Antibody variants against a cupin domain-containing protein from Nitrososphaerota

This site on a cupin domain-containing protein from Nitrososphaerota posed a problem of mixed chemistry. Its loops and strands placed methionine, proline and aromatic side chains among acidic and basic ones, so an antibody had to cover nonpolar surface without burying unpaired charges. All structures and effects described here were computed, and none was measured.

Target sequence: MGVKVWRWGSKEWKDVDEGIRRKVVATVEGCMIAVYEIKKGAKVPMHNHPEMQMGVIIEGKGMFRTGGGDVTLVKGDSYSLDSGEYHEFEALEDCIVVDLFIPAREDFKKEVKEPDLII

Starting antibody Fv: VH: EVQLVESGGGLVQPGRSLTLSCGASGFTFRSNIMHWVRQAPGKGLEWVSGITAYTGKTGYADSVKGRFIISRDNAKNSLYLHMRSLTAEDTALYYCAKIKYGYESSGGFFAYWGQGTLVTVSS VL: QSVLTQPPSVSAAPGQKVAISCSGSTSDLELVPFSWYQQFPGTAPKLLLYDNNKRPSGIPDRFSGSKSGTSATLGITGLQTGDEAVYFCSTVDLKSQYILFGGGTKLTVL

In silico complex, binder last:
Amino acid sequence: MGVKVWRWGSKEWKDVDEGIRRKVVATVEGCMIAVYEIKKGAKVPMHNHPEMQMGVIIEGKGMFRTGGGDVTLVKGDSYSLDSGEYHEFEALEDCIVVDLFIPAREDFKKEVKEPDLII
Amino acid sequence: EVQLVESGGGLVQPGRSLTLSCGASGFTFRSNIMHWVRQAPGKGLEWVSGITAYTGKTGYADSVKGRFIISRDNAKNSLYLHMRSLTAEDTALYYCAKIKYGYESSGGFFAYWGQGTLVTVSS
Amino acid sequence: QSVLTQPPSVSAAPGQKVAISCSGSTSDLELVPFSWYQQFPGTAPKLLLYDNNKRPSGIPDRFSGSKSGTSATLGITGLQTGDEAVYFCSTVDLKSQYILFGGGTKLTVL
């Protein structure tokens, strides 16, 4: 009972690629929150995964490329990607992006940590 | 150990229907994207249909769209292919196949295949 | 719709090397990974390479892969008679999400 808290400052960044790092912020049964920092000009290349994904651009401007076409997103914009949907993201400015995975990304399991506080 | 076992193949006349089954074990079935891939005798591989994890969205090759229905029963760890209006061009060995994703891979790949079940459509 | 084209057959002597090509028909194939499958007579396909050049556990390093633009290449060195099989390339048609297979290449080891 109560709230489970994952403190931002206690989580480590993982370098994913040049100009791209992520922090798996919180995980519960059935979903995962991760934060990406993506430097201007860096690209999370075309890929897919079985987990559904929703996200929001917290800072910056970026472009998604999918089979359905390209779309530019700015601060405050949200998006979703179905299970198995191929997608690529390019930062047109320095970006901070929050992603929610449903269910939790299987390949990110080793980055999962226990809550810092349970109230 | 992942196992995929197809069944339900046989000899059928053109215009008839057939349902293929694939029993799955050794993995969490509901969390996996599943596919049917077929191979006509002496020919190459042809993707037939796929069904996503969780939401169960389906896709079909143009050659079978409107005639075939892929489905899954997660409680029974089973994948199905309901085939209607069969023609000689549907004669093939039908494989059940599971997508796997590698750590930080760019996409999924067919890591696991069943033995196949033969469908012969003969007039 | 994207098409993958492979030579129908290739051959070489034991101990030699071969390259099997897979040519894609559309520019979107630059964006997606290729995989390769090995198939012996009477058996199901077996994953040989994924993500263009990665080997799953149990595949020896004499099997290698590369991708250039919309084309992929499977390389096999130190050929053995046991390598005689059909080899398929595969990828996804990004727009339709359909899975694509090449027509297959029969490798004969003479």

Numbering runs sequentially along each chain. In the starting design, the first reference, heavy-chain Tyr101 lay against target Asn48, His49 and Pro50, while heavy-chain Glu104 paired with target Lys14 and Arg22. Nonpolar light-chain residues gathered around target Met46 and Tyr86.

Carrying heavy-chain S105D and light-chain L31P/P33G, the antibody was predicted to bind about as well as the reference. The light-chain positions gave up their contacts with target Met46 and Tyr86, and the aspartate only grazed target His47. Elsewhere the heavy chain lost some contacts but gained others with target Val16, Pro50 and Ser83, which may have compensated.

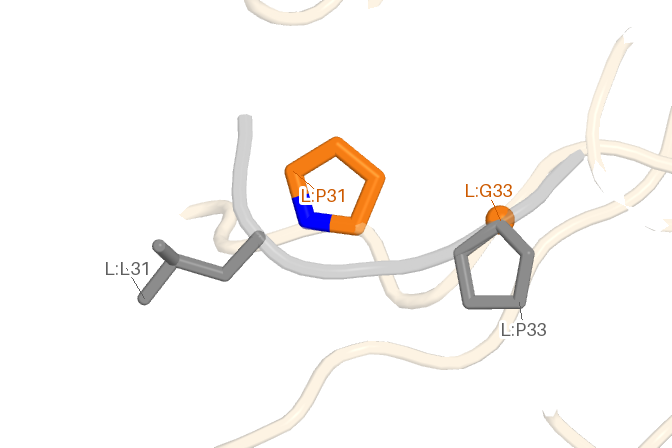
Light-chain L31P/P33G, with the old binder laid onto the new pose, old side chains gray, new ones orange and no target residue (blue elsewhere) close enough to draw. Throughout, dashed lines are the polar contacts of just the one model drawn; the text goes by what most predictions agree on, which may be fewer bonds.

Predicted binding after heavy-chain Y101F/Y103S and light-chain L31I was essentially unchanged. Phenylalanine kept the packing on target Asn48, His49 and Pro50, suggesting that the ring sufficed for it. Serine lost the tyrosine's hydrogen bond to target Lys14, while isoleucine retained target Met46 and added Arg65.

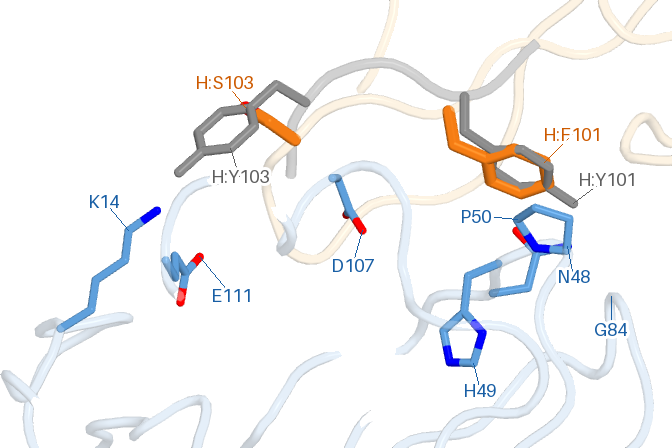
Heavy-chain Y101F/Y103S with target Lys14, Asn48, His49, Pro50 and Asp107.

With heavy-chain Y54Q/Y103F and light-chain L31V in place, modelled binding was about the same as for the reference. Heavy-chain position 54 traded target Pro103 for Met52, and the valine stayed on target Met46. Phenylalanine still lay against target Asp107 but had no hydroxyl for Lys14, so that hydrogen bond again seemed dispensable.

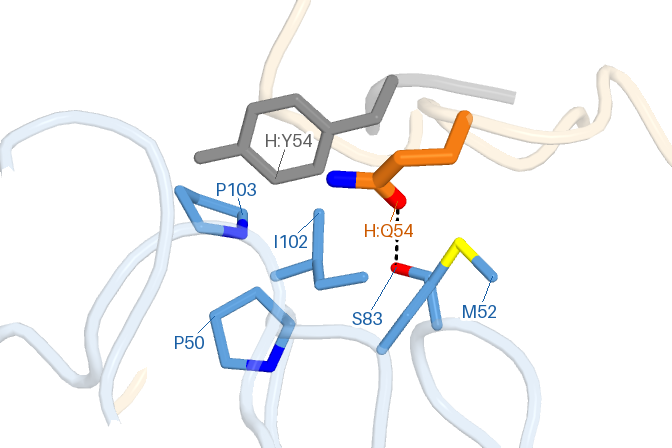
Heavy-chain Y54Q with target Pro50, Met52 and Pro103.

The heavy-chain Y101F/Y103A variant had lower predicted affinity than the reference. The tyrosines had covered target Asn48 to Pro50 and Asp107, but the new complex could not be modelled reliably, so contacts did not explain the loss. Earlier tolerance of Y101F cast suspicion on the alanine, without isolating it.

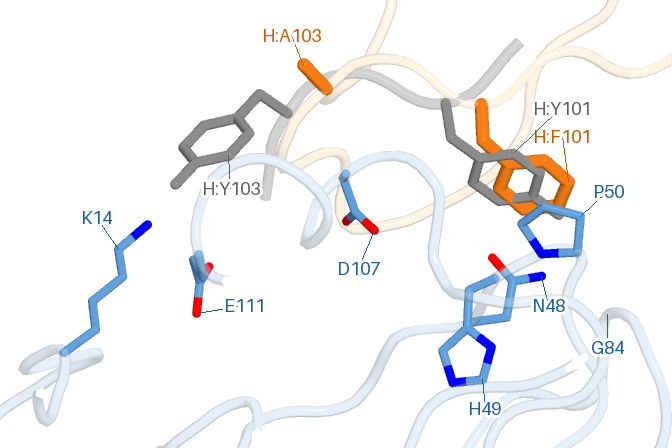
Heavy-chain Y101F/Y103A with target Lys14, Asn48, His49, Pro50 and Asp107.

Light-chain V92A/L94M had an unfavorable computed effect on binding. Both original residues had touched target Tyr86, and the leucine also Met46. The variant's placement was uncertain, but a smaller alanine and a more flexible methionine may have fitted this patch less snugly.

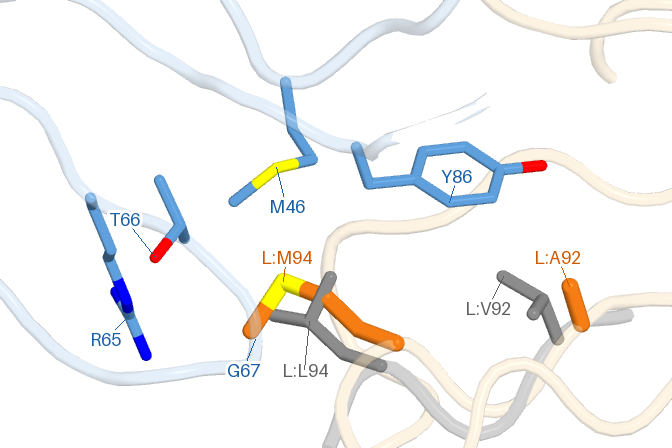
Light-chain V92A/L94M with target Met46 and Tyr86.

Heavy-chain Y103R with light-chain L31F yielded a binder predicted to match the reference. Arginine merely brushed target Asp107, forming no salt bridge, and phenylalanine lay on target Arg65 instead of Met46. Light-chain packing on target Tyr86 thinned, perhaps offset by new heavy-chain contacts with target Pro50 and Ser83.

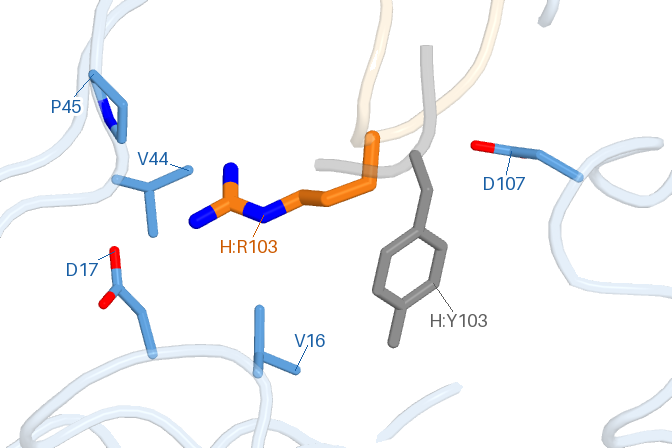
Heavy-chain Y103R with target Val16, Asp17 and Asp107, the old binder laid onto the new pose.

Carrying light-chain L31I/L94R, the antibody was greatly impaired in predicted binding. The leucines had covered target Met46 and Tyr86, and no dependable pose emerged for their replacements. Since L31I had been tolerated before, the likelier cause was the arginine, which would bring a charge onto nonpolar surface near target Arg65.

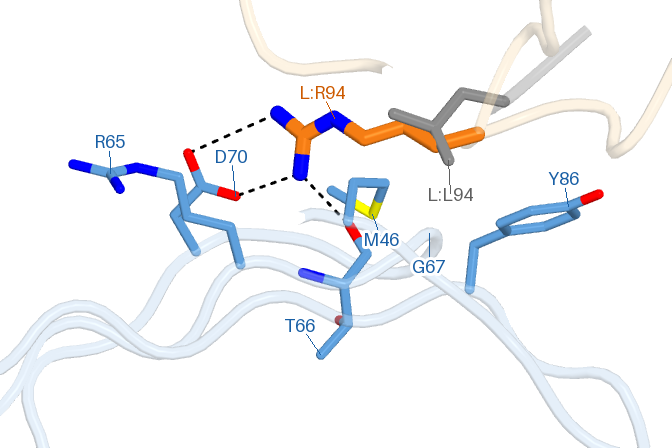
Light-chain L94R with target Met46, Arg65 and Tyr86.

Predicted binding after light-chain L94F/K95R/S96G improved, and this variant became the reference. Phenylalanine kept the leucine's contacts with target Met46 and Tyr86 and extended to Arg65, Thr66 and Gly67. Where lysine had only skimmed target Gly67, arginine formed a salt bridge with Asp70, despite lying near Arg65. Light-chain position 96 made no lasting contact before or after. Broader packing and the new charge pair were plausible causes, though their shares could not be separated.

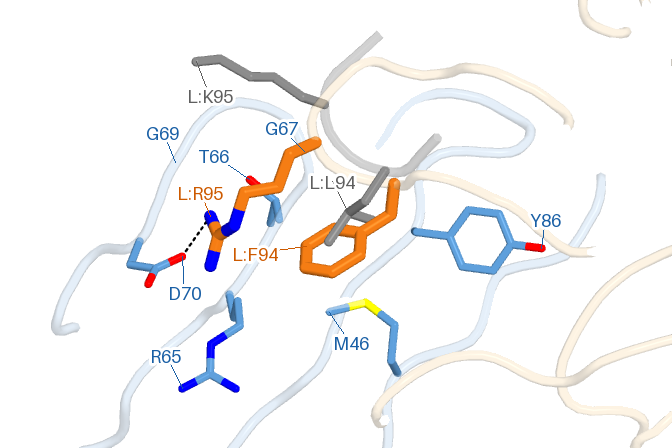
Light-chain L94F/K95R with target Met46, Arg65, Asp70 and Tyr86.

With heavy-chain G107L and light-chain L31R added, modelled binding was stronger than for the reference, and both mutations were carried forward. Leucine settled against target His47 and Tyr86, where glycine had offered almost nothing. Arginine left target Met46 and paired with Glu88, although near the positive Lys43 and Arg65, and light-chain Val32 took up contact with that methionine. Together these gains apparently outweighed a lost backbone hydrogen bond between heavy-chain Ser106 and target Asn48.

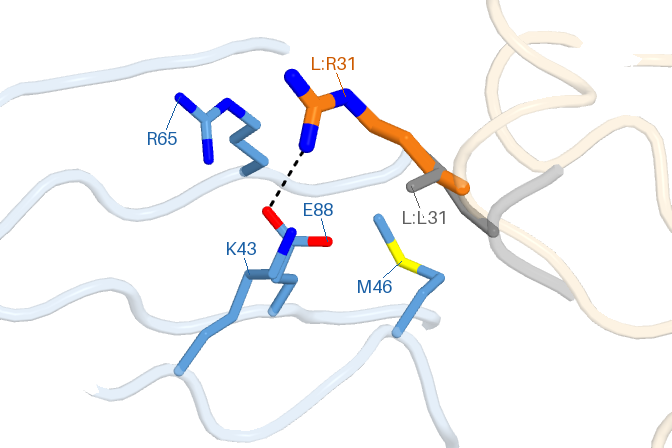
Light-chain L31R with target Lys43, Met46, Arg65 and Glu88.

The variant with heavy-chain F29V and light-chain Q97G had higher predicted affinity and became the reference. Heavy-chain position 29 stayed off the target, while the glycine gave up glutamine's hydrogen bond to target Glu85 and scarcely reached Tyr86. Packing on target Pro50 passed from heavy-chain Ile33 to Ala53. These contacts did not explain the gain, which may have come from loop adjustments.

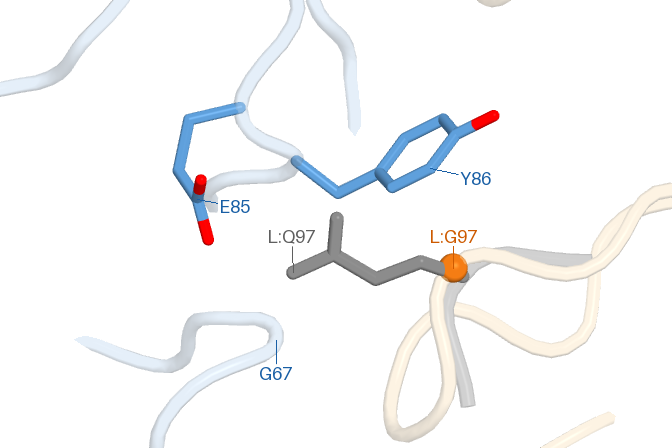
Light-chain Q97G with target Gly67, Glu85 and Tyr86.

Heavy-chain S105Y/F109Y had no appreciable computed effect and was not kept. Serine had rested on target His47, whereas its tyrosine replacement also reached Val16, Tyr36, Val44 and Pro45 and hydrogen-bonded to Arg22 and Tyr36. Heavy-chain position 109 remained out of contact. The cost of stripping water from polar groups may have cancelled the benefit of the larger footprint.

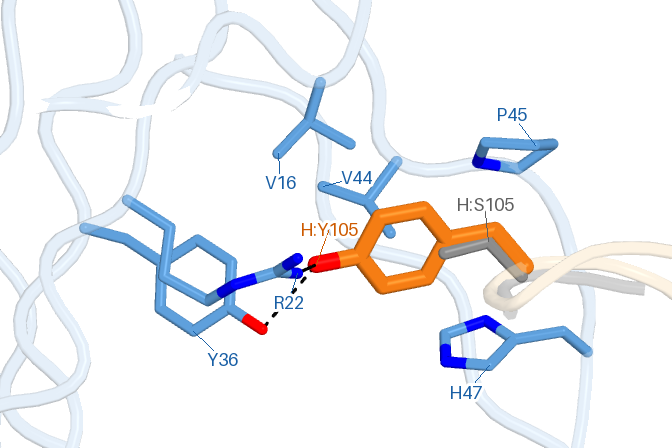
Heavy-chain S105Y with target Val16, Arg22, Tyr36 and His47.

Heavy-chain S31N/I33V/L107Y yielded a binder predicted to be far looser than the reference. Asparagine and valine lost their predecessors' faint contacts around target Pro50, while tyrosine kept target His47 and Tyr86 and added Met46. Elsewhere, heavy-chain Ala53, Thr55 and Glu104 lost their respective interactions with target Pro50, Asp82 and Arg22. The bulkier ring or the other mutations may have shifted the heavy chain.

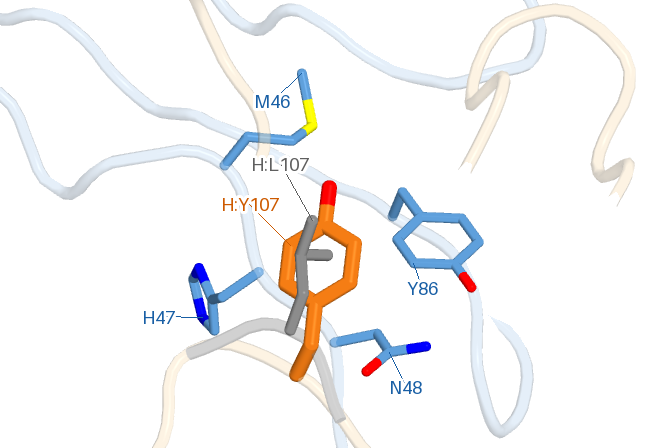
Heavy-chain L107Y with target Met46, His47, Asn48 and Tyr86.

Carrying light-chain R95Y/G97N, the antibody was predicted to bind much more weakly than the reference. Tyrosine lay on target Gly67 but replaced neither arginine's salt bridge to Asp70 nor its hydrogen bond to the Thr66 backbone. Asparagine only grazed target Glu85 and Tyr86, and heavy-chain Thr55 lost its bond to target Asp82. Losing the arginine probably mattered, although losing glycine's flexibility could have contributed.

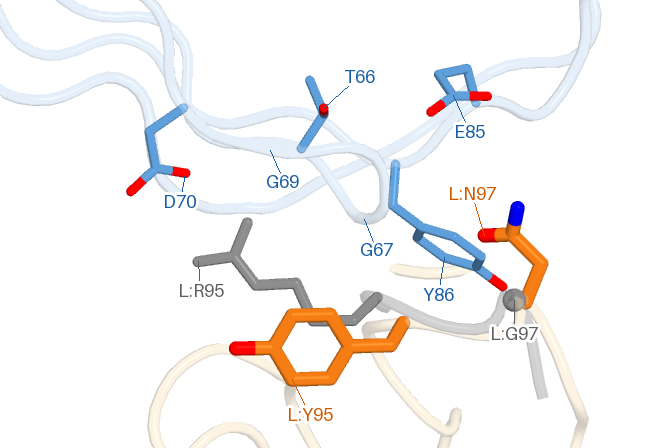
Light-chain R95Y/G97N with target Thr66, Gly67, Asp70, Glu85 and Tyr86.

Predicted binding after heavy-chain S31E/S105Y was little changed, and the reference stood. Glutamate, like the serine before it, hardly touched target Pro50. The tyrosine again spread beyond target His47 and bonded to Arg22 and Tyr36, with no evident benefit.

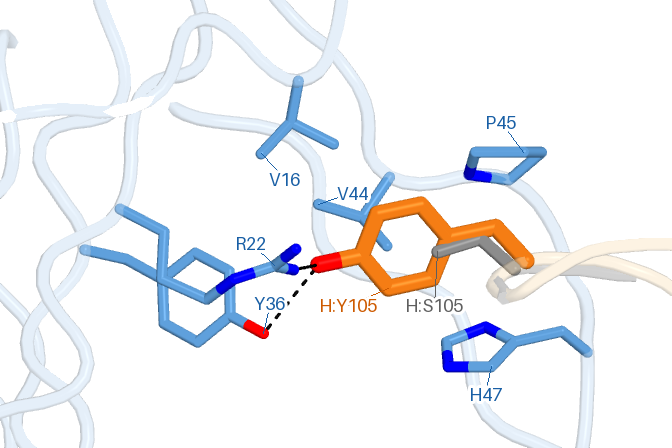
Heavy-chain S105Y with target Arg22, Tyr36, Val44, Pro45 and His47.

The best design combined heavy-chain F29V/G107L with light-chain L31R/L94F/K95R/S96G/Q97G. It was predicted to bind far better than the starting antibody, with a confidently modelled interface.

Final sequence: VH: EVQLVESGGGLVQPGRSLTLSCGASGFTVRSNIMHWVRQAPGKGLEWVSGITAYTGKTGYADSVKGRFIISRDNAKNSLYLHMRSLTAEDTALYYCAKIKYGYESSLGFFAYWGQGTLVTVSS VL: QSVLTQPPSVSAAPGQKVAISCSGSTSDLERVPFSWYQQFPGTAPKLLLYDNNKRPSGIPDRFSGSKSGTSATLGITGLQTGDEAVYFCSTVDFRGGYILFGGGTKLTVL

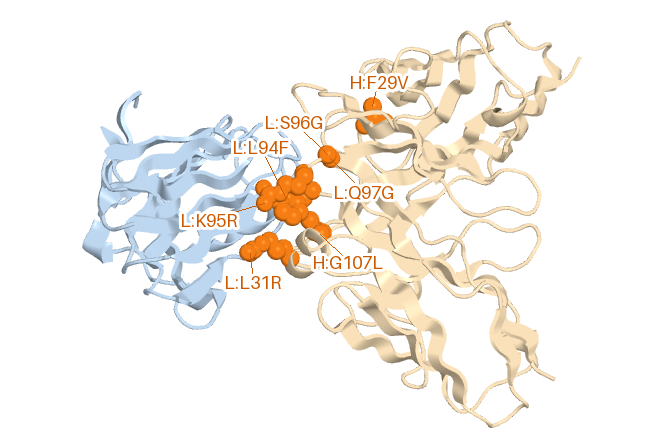
The whole final complex, with the target pale blue, the binder pale orange and side chains that differ from the start as orange spheres.

Overall, the predictions favored nonpolar cover for target Met46, His47 and Tyr86, supplied by an aromatic light-chain Phe94, light-chain Val32 and Val92, and an aliphatic heavy-chain Leu107. Around that patch they favored long basic side chains, with light-chain Arg95 reaching target Asp70 and light-chain Arg31 reaching target Glu88, although every gain came from combined mutations. The heavy chain completed the interface with a ring at position 101 against target Asn48 to Pro50, an acid at 104 for target Arg22, and a hydrogen-bonding threonine at 55 for target Asp82.

The predictions disfavored variants that put a charge at light-chain position 94, shrank light-chain Val92, replaced light-chain Arg95 and Gly97, or combined heavy-chain L107Y with S31N/I33V. Heavy-chain position 103 accepted several side chains, though the variant with alanine fared worse, and extra contact from a tyrosine at heavy-chain position 105 brought no predicted advantage.